# Fitting a minibinder to RuvA

The starting design is an 81-residue minibinder with three helices followed by two strands, and the modelling cannot place it on its target with any confidence. That target is RuvA, a subunit of the Holliday junction branch migration complex, from an unclassified Desulfotomaculum.

Target sequence: MISFLKGILDSVQDEIIIMDVNGIGFAVQAGASTIRRMPPTGHEVKLYTYLYSREEGLSLYGFYEQNELEVFRLLIGVAGIGPKAATALLSFLDPEQLKIAVARGDVGTLKQAPGIGKKTAERIILELKEKILKILPSEKAGLTSFNTEGNDALAALVALGYSEAEAQKAIRQVLEKGTATNLTATELVRAALKKMSV

Starting design: MSEDEKLRELAQRLVDEVKEEVPDMTERQYRFLIKVLMEIFEELGLTAETLEKRGFDLPFYLRDDDGNLVPMRARLPRRRQ

The predicted pose of the binder on its target:
């Protein structure tokens, strides 16, 4: 099956990624979190993909991390969750955040995602409770999870024009080397700028 | 005739139709498309009969001589009148 694609990023428009693989453009539907992680066009990228069959045709869904694809597969197996809702949920909560919400029975957090109501959120918790624990964290999972101050700092650096990847790396380095535990977003931004620029 | 042979013939017909719109398709691209279509048909459990009875959209494009993206369609012209 087509479980991943490796090719040249051709274009991104309206949450569809076109990947050039051996001269063939693959139209890959992706959520905002995956789109933000794309390299510039013309550069190589690898996406983990799922081929979804509908009556009218085939759609290809893509994720930046393998554990995102694995969670997506679990989600679409839950009654009431299609690929659009599953993609939206994974754009709100990464796999580790979803594991926490499921472990805690946190209906409120899950139902904030578009297309997820109370009954569907309860089904997610019940059906994924044990299955999602078997999905290994990606090596990059820790790079995308920050506390509130870290997330605010990330947003500020992106607003200043830095790539999300550069900003995440710099913030993580500051947090790993920090001797104080309560850095504000402003302090994180200042320290991260020093690491990225000189 | 095996189901695999029937599906391969269908995949060849689909790619041949696209080649009419993209005449500079290379032999490498042709073989790659056949391989991809066969993997899709097997994974989804599609039969040649099902695929011949209805069209559906594929998530693939080819560039033509002008650089335009041409969508691949699983909609074959009728072979018998």
């Amino acid at each position: 099956m087509i479980s991943f694609l490796k090719g040249i990023l051709d274009s991104v428009q309206d949450e569809i990624i076109i990947m050039d693989v051996n001269g063939i453009g693959f139209a890959v539907q992706a959520g905002a979190s995956t789109i933000r992680r794309m390299p510039p066009t013309g550069h190589e990228v690898k996406l983990y993909t799922y081929l979804y069959s509908r009556e009218e045709g085939l759609s290809l869904y893509g994720f930046y991390e393998q554990n995102e694809l694995e969670v997506f597969r679990l989600l679409i197996g839950v009654a009431g969750i299609g690929p659009k809702a599953a993609t939206a949920l994974l754009s709100f909560l990464d796999p580790e955040q979803l594991k926490i919400a499921v472990a805690r029975g946190d209906v409120g957090t899950l139902k904030q995602a578009p297309g997820i109501g109370k009954k569907t959120a309860e089904r997610i918790i019940l059906e994924l409770k044990e299955k999602i624990l078997k999905i290994l964290p990606s090596e990059k999972a820790g790079l995308t999870s920050f506390n509130t101050e870290g997330n605010d700092a990330l947003a500020a650096l992106v607003a200043l024009g830095y790539s999300e990847a550069e900003a995440q790396k710099a913030i993580r380095q500051v947090l790993e080397k920090g001797t104080a535990t309560n850095l504000t977003a402003t302090e994180l931004v200042r320290a991260a700028l020093k690491k990225m620029s000189v | 005739m095996s189901e695999d042979e029937k599906l391969r013939e269908l995949a060849q017909r689909l790619v041949d139709e696209v080649k009419e719109e993209v005449p500079d398709m290379t032999e490498r691209q042709y073989r790659f498309l056949i391989k991809v279509l066969m993997e899709i048909f097997e994974e989804l459990g599609l039969t040649a009969e099902t695929l011949e009875k209805r069209g559906f959209d594929l998530p693939f494009y080819l560039r033509d001589d002008d650089g335009n993206l041409v969508p691949m369609r699983a909609r074959l012209p009728r072979r018998r009148q």

Every structure here is computed, as is every verdict on whether binding rises, falls or holds; nothing is measured. Each trial makes replacements in the binder and is compared with the working design, the best one so far.

## The binder's helices and first strand

Q: Trial 1 makes Glu20Lys in helix 1 and Glu43Thr in helix 2. How does the design fare?

A: Predicted binding is weaker, so neither replacement is kept. One reverses a charge and the other removes one, but with no reliable pose before or after, contacts cannot explain the loss.

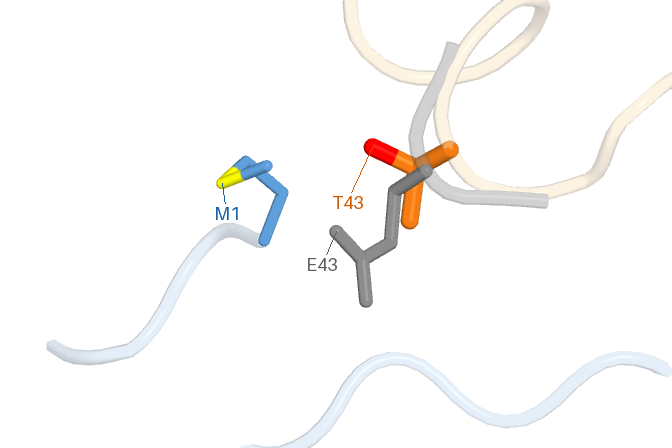
Glu43Thr is shown with target Met1; in the close-ups, the old side chain is gray, the new one orange and the target's residues blue. The close-ups each come from a single predicted structure, whose polar contacts are dashed; the text counts only contacts that most of the models share.

Q: What happens in trial 2, with Leu33His in helix 2 and Leu58Glu in strand 1?

A: The modelled interface deteriorates, and the starting design stays. Trading hydrophobic leucines for polar side chains could cost packing within the binder or against the target, though the placement is too uncertain to tell.

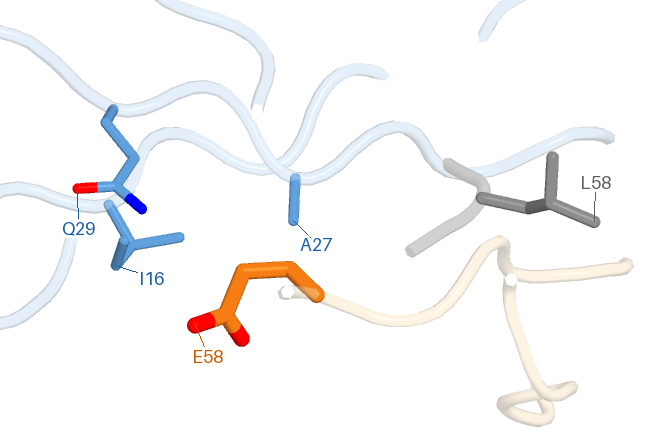
Leu58Glu is shown with target Ile16, Ala27 and Gln29, the old binder laid onto the new pose.

Q: Trial 3 combines Phe32Leu, Glu43Lys and Leu44Tyr, all in helix 2. What is the result?

A: Predicted binding is about the same, and nothing is carried forward. The binder still has no settled position, so this is weak evidence that an interface would tolerate these side chains.

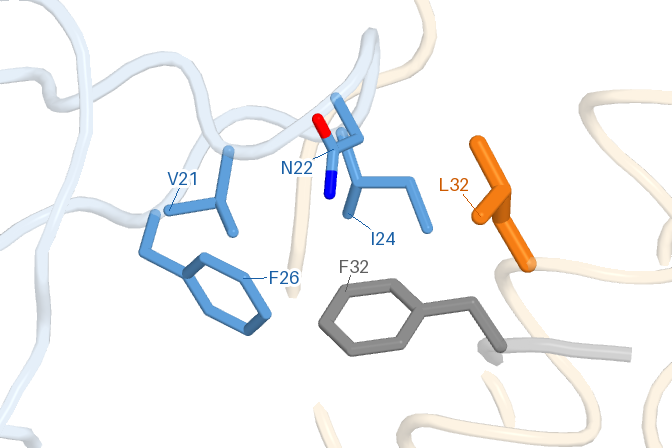
Phe32Leu is shown with target Val21, Asn22, Ile24 and Phe26.

Q: How do Phe32Tyr in helix 2 and Tyr61Met in strand 1 fare in trial 4?

A: The variant is predicted to bind worse and is dropped. Position 32 gains a hydroxyl, while position 61 swaps a ring for a flexible chain. No dependable contacts show which matters.

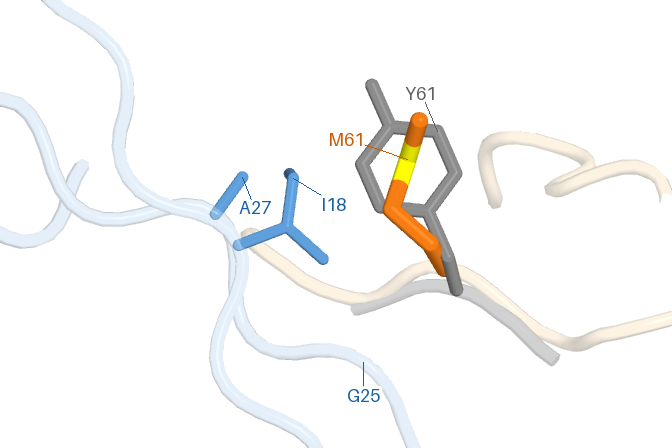
Tyr61Met is shown with target Ile18, Gly25 and Ala27.

Q: Trial 5 alters strand 1 with Asp57Leu and Phe60Glu. What follows?

A: Predicted binding weakens, and the pair is discarded. Moving a negative charge along the strand and removing an aromatic ring might disturb the binder's own packing, but there is no trustworthy pose to check this against.

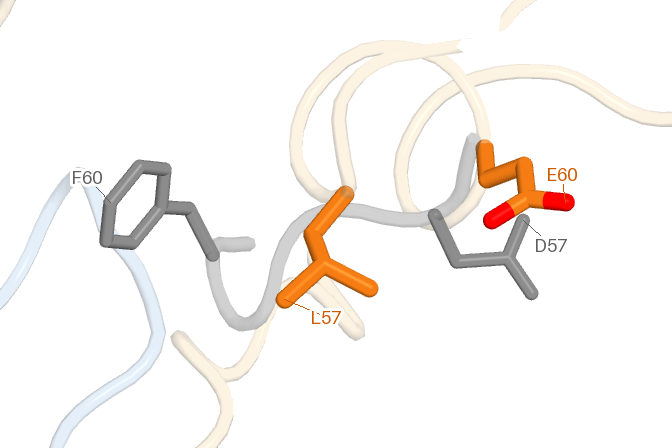
Asp57Leu and Phe60Glu are shown with the old binder laid onto the new pose, and no target residue is close enough to be drawn.

Q: What do Arg28Ser and Leu44Ile, both in helix 2, do in trial 6?

A: They leave predicted binding essentially unchanged and are not kept. The old residues had no assignable contacts, whereas Ser28 grazes target Asn22 and Ile44 packs against target Leu58. That hydrophobic pairing is chemically sensible, yet the design shows no net gain.

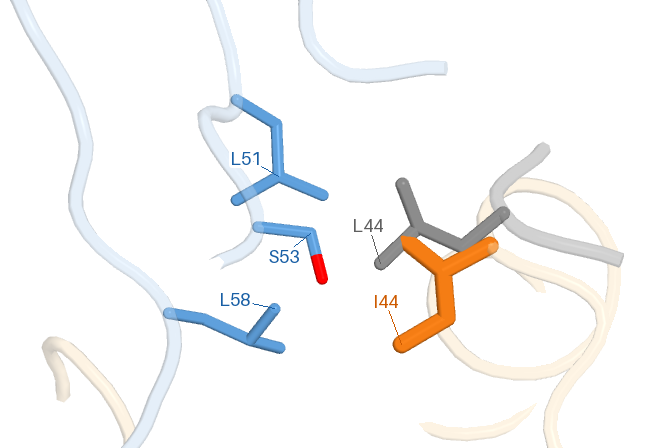
Leu44Ile is shown with target Leu51, Ser53 and Leu58.

Q: Trial 7 joins Arg28Tyr in helix 2 to Tyr61Trp and Arg63Glu in strand 1. How does it compare?

A: It is predicted to bind worse, so the working design stands. Losing both arginines and adding a glutamate makes the binder more negative, which might suit acidic parts of the target poorly. The pose remains unresolved, and the larger ring at 61 could also contribute.

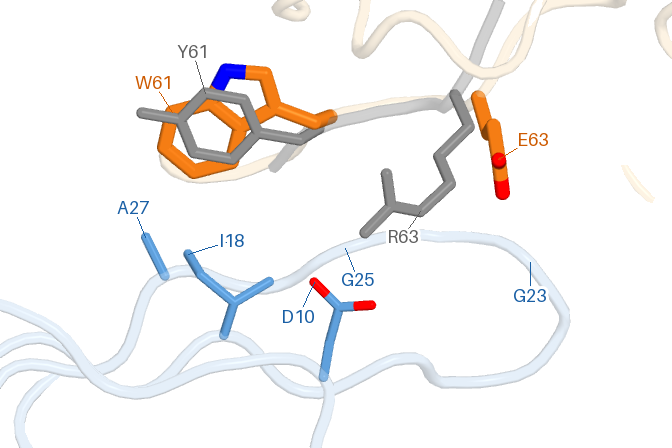
Tyr61Trp and Arg63Glu are shown with target Asp10, Ile18, Gly23, Gly25 and Ala27.

Q: In trial 8, Glu43Thr in helix 2 comes with Glu52Leu in helix 3. What is the outcome?

A: The modelled interface deteriorates, and both are dropped. No reliable contacts explain why. Threonine favors helices less than glutamate does and also appeared in trial 1, but it is never tested alone.

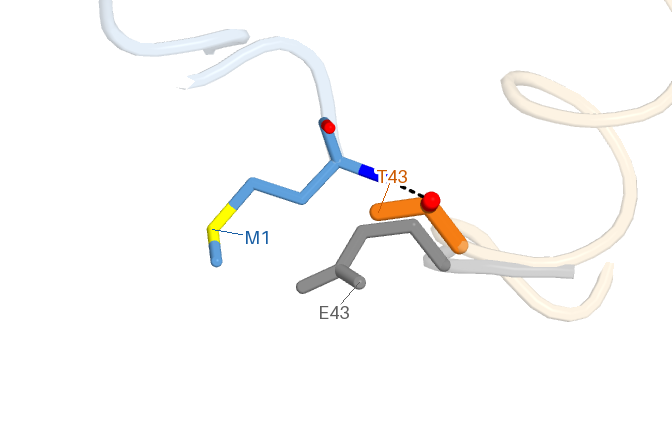
Glu43Thr is shown with target Met1.

Q: Trial 9 places Arg28His in helix 2 and Leu62Phe in strand 1. What happens?

A: Predicted binding holds about level, and the starting design remains. Both positions gain rings, but the binder is no more firmly placed than before.

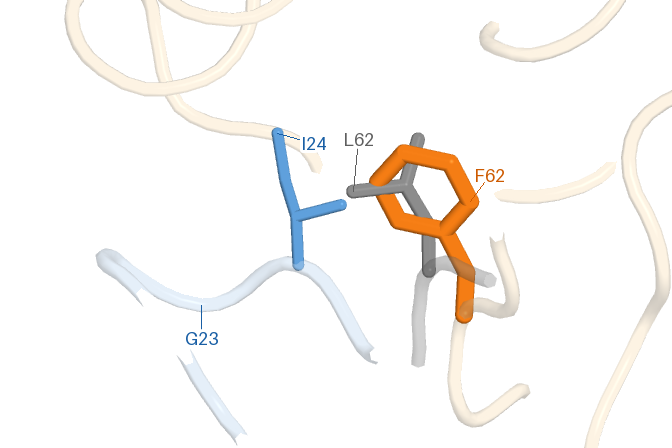
Leu62Phe is shown with target Gly23 and Ile24.

## In and around the binder's strands

Q: What comes of trial 10, with Gly55Arg in the loop before strand 1 and Leu69His in strand 2?

A: There is no real change in predicted binding, so neither is retained. Where no contacts could be assigned before, Arg55 brushes target Glu55 and Glu56, and His69 hydrogen-bonds to target Asp10. These side chains suit acidic partners, but such contacts may be too slight or exposed to help.

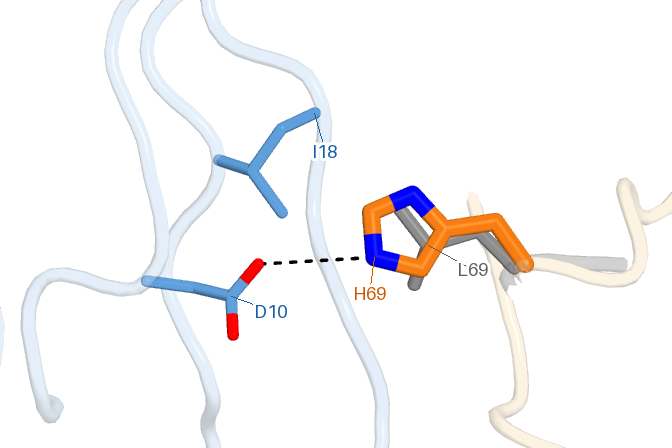
Leu69His is shown with target Asp10 and Ile18.

Q: Trial 11 makes Arg54Gln in helix 3, with Pro59Leu and Tyr61Leu in strand 1. How does the design respond?

A: Predicted binding is far stronger, and this becomes the working design. The binder now has a defined pose. Leu61 packs on target Ile18 and Gly25, and its backbone hydrogen-bonds to that of Gly25, as neighboring strands do in a sheet.

Neither Gln54 nor Leu59 touches the target consistently. However, proline lacks a backbone NH and restricts a strand's shape, so removing it may help strand 1 lie along the target. That is an inference, since all three replacements arrive together.

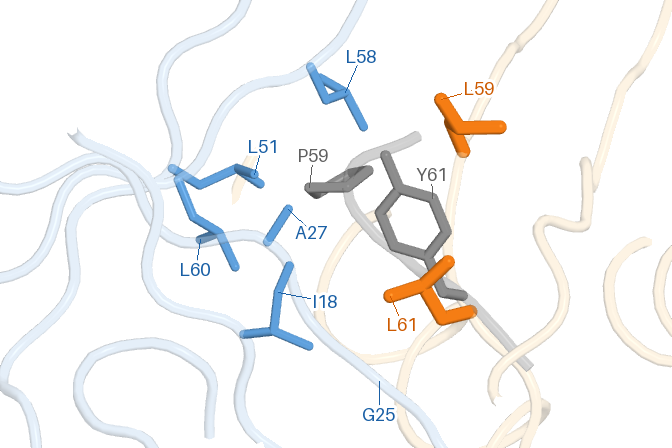
Tyr61Leu and Pro59Leu are shown with target Ile18, Gly25, Ala27, Leu51, Leu58 and Leu60.

## Helix 2 and the strands against the target

Q: What is the effect of Glu39Leu in helix 2 and Leu61Ile in strand 1 in trial 12?

A: The modelled interface deteriorates sharply, and both are rejected. The defined pose is lost. Glu39 had packed on target Met1 and hydrogen-bonded to its backbone, a bond that a leucine side chain cannot make. Leu61 had packed on target Ile18 and Gly25, with a backbone bond to Gly25, and isoleucine's branch near the backbone may fit less easily there. Either replacement could be responsible.

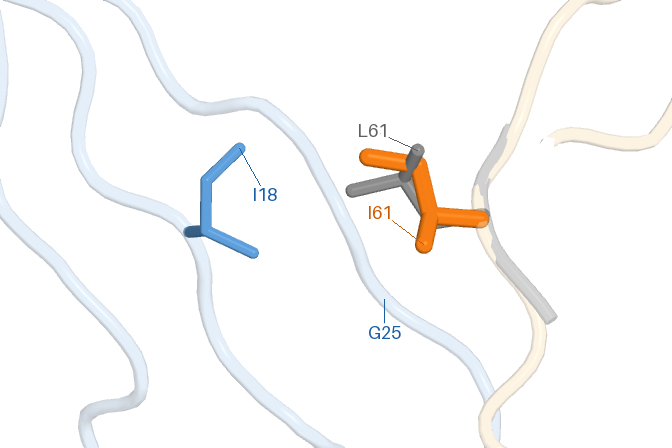
Leu61Ile is shown with target Ile18 and Gly25.

Q: Trial 13 pairs Leu61Tyr in strand 1 with Leu69Met in strand 2. Where does that leave the design?

A: It is predicted to bind better, and both replacements enter the working design. Tyr61 keeps leucine's packing on target Ile18 and Gly25, along with the backbone bond to Gly25. Leu69 lay against target Asp10, whereas Met69 packs on target Asp20 and Gly25.

Glycine has no side chain, so it leaves room that a ring or a flexible methionine may fill well, though neither replacement is isolated. Tyrosine is also the original residue at 61, so the pose gained in trial 11 does not require leucine there.

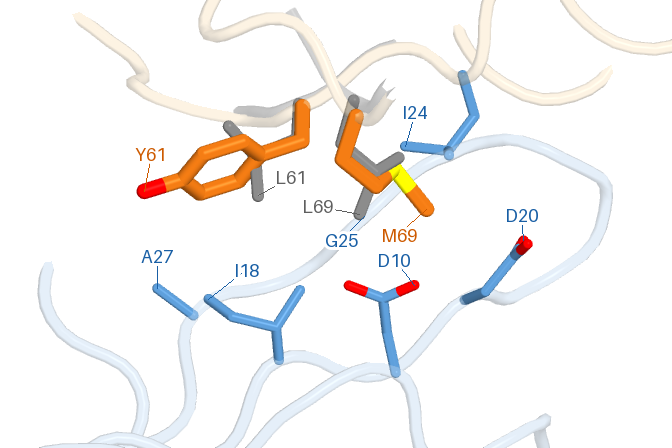
Leu61Tyr and Leu69Met are shown with target Asp10, Ile18, Asp20, Ile24, Gly25 and Ala27.

Q: How does trial 14 turn out, with Phe32Asn in helix 2 and Leu58Val in strand 1?

A: Predicted binding is much weaker, so the working design is unchanged. The variant cannot be placed reliably. Phe32 had covered target Val21, Asn22, Ile24 and Phe26, a mostly hydrophobic patch that a small, polar asparagine would probably cover poorly. Binder Leu58 had packed on the target's own Leu58, and valine has less reach. Both losses are plausible, but their shares are unknown.

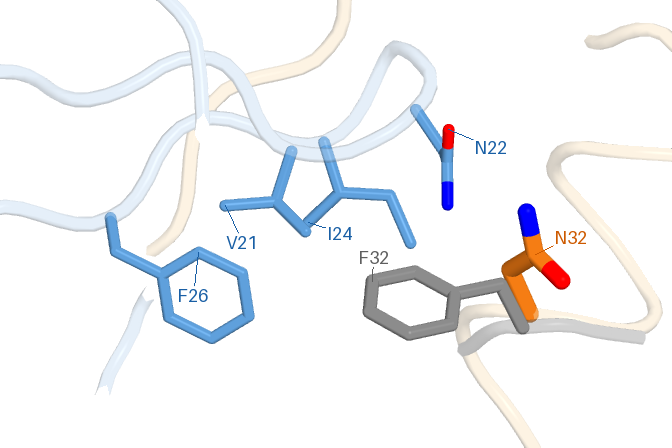
Phe32Asn is shown with target Val21, Asn22, Ile24 and Phe26.

Q: Trial 15 makes Leu58Phe and Leu62Val in strand 1. What results?

A: The modelled interface improves, and both are carried forward. Phe58 keeps the contact with target Leu58 and also reaches target Phe26. Val62, like the leucine before it, only skims target Gly23 and Ile24.

Elsewhere, binder Glu39 regains packing on target Met1 and binder Arg78 forms a salt bridge with target Glu55, while binder Leu44 loses contact with target Leu51 and Ser53. The larger ring's wider coverage is a plausible cause of the gain, but valine's preference for strands or these other shifts may contribute.

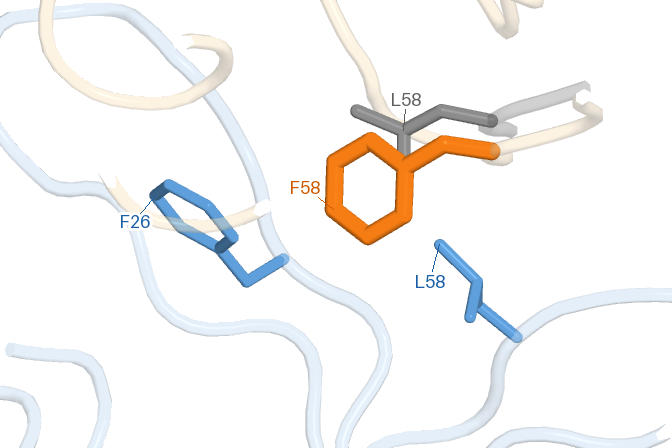
Leu58Phe is shown with target Phe26 and Leu58.

Q: In trial 16, Gln29Phe and Val36Trp in helix 2 accompany Tyr61Leu in strand 1. What happens?

A: The variant is predicted to bind far worse and is set aside. It no longer has a dependable pose. Gln29 had packed on target Gly23 and Ile24 and hydrogen-bonded to the Gly23 backbone, a bond that phenylalanine's ring cannot supply. Val36 had rested on target Phe26, where tryptophan may be too bulky.

Tyr61's packing on target Ile18 and Gly25 and its backbone bond are lost too. Leucine made those same contacts in trial 11, so suspicion falls more on the helix replacements, without proof.

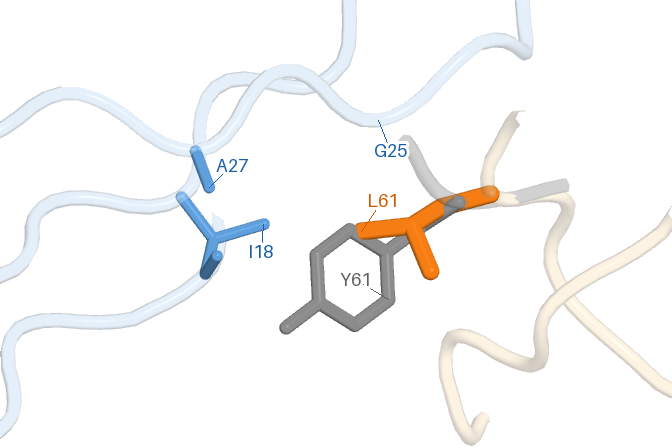
Tyr61Leu is shown with target Ile18, Gly25 and Ala27.

## The whole interface

The best design comes from trial 15. It has a confidently modelled interface and is predicted to bind far better than the start. It carries Arg54Gln, Leu58Phe, Pro59Leu, Leu62Val and Leu69Met, with position 61 back at tyrosine.

Final design: MSEDEKLRELAQRLVDEVKEEVPDMTERQYRFLIKVLMEIFEELGLTAETLEKQGFDFLFYVRDDDGNMVPMRARLPRRRQ

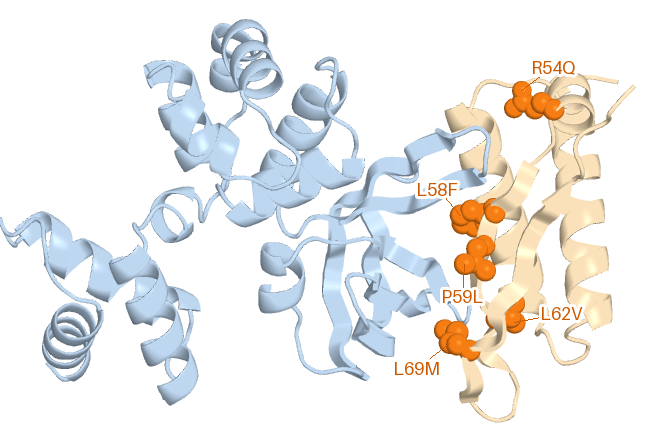
The whole final complex is shown with the target pale blue, the binder pale orange and the side chains that differ from the start as orange spheres.

The predictions favor a binder strand that pairs with the target's backbone: binder Asp57 with target Leu58, Tyr61 with target Gly25, and Arg63 with target Gly23. Tyrosine or leucine at binder position 61 covers target Ile18 and Gly25, with Met69 alongside on target Asp20 and Gly25.

They also favor hydrophobic cover around target Phe26, supplied by aromatic binder residues at 32 and 58 and a compact valine at 36. Binder Phe56 and Phe58 lie on target Leu58, and Ile40 packs on target Ile2 and Leu51.

Around this center, the models favor polar side chains with matching partners. Binder Arg28 hydrogen-bonds to target Asn22, and Gln29 to the target's Gly23 backbone. Binder Arg63 forms salt bridges with target Asp10 and Asp20, as Arg78 does with target Glu55. Binder Glu39 and Glu43 pack on target Met1 and Leu51, respectively.

Every trial combines replacements, so the cautions are tentative. The predictions favor avoiding proline at binder position 59, small or polar residues at 32 and 58, bulky rings at 29 and 36, leucine at 39, isoleucine at 61, and a negative charge at 63 facing the target's aspartates.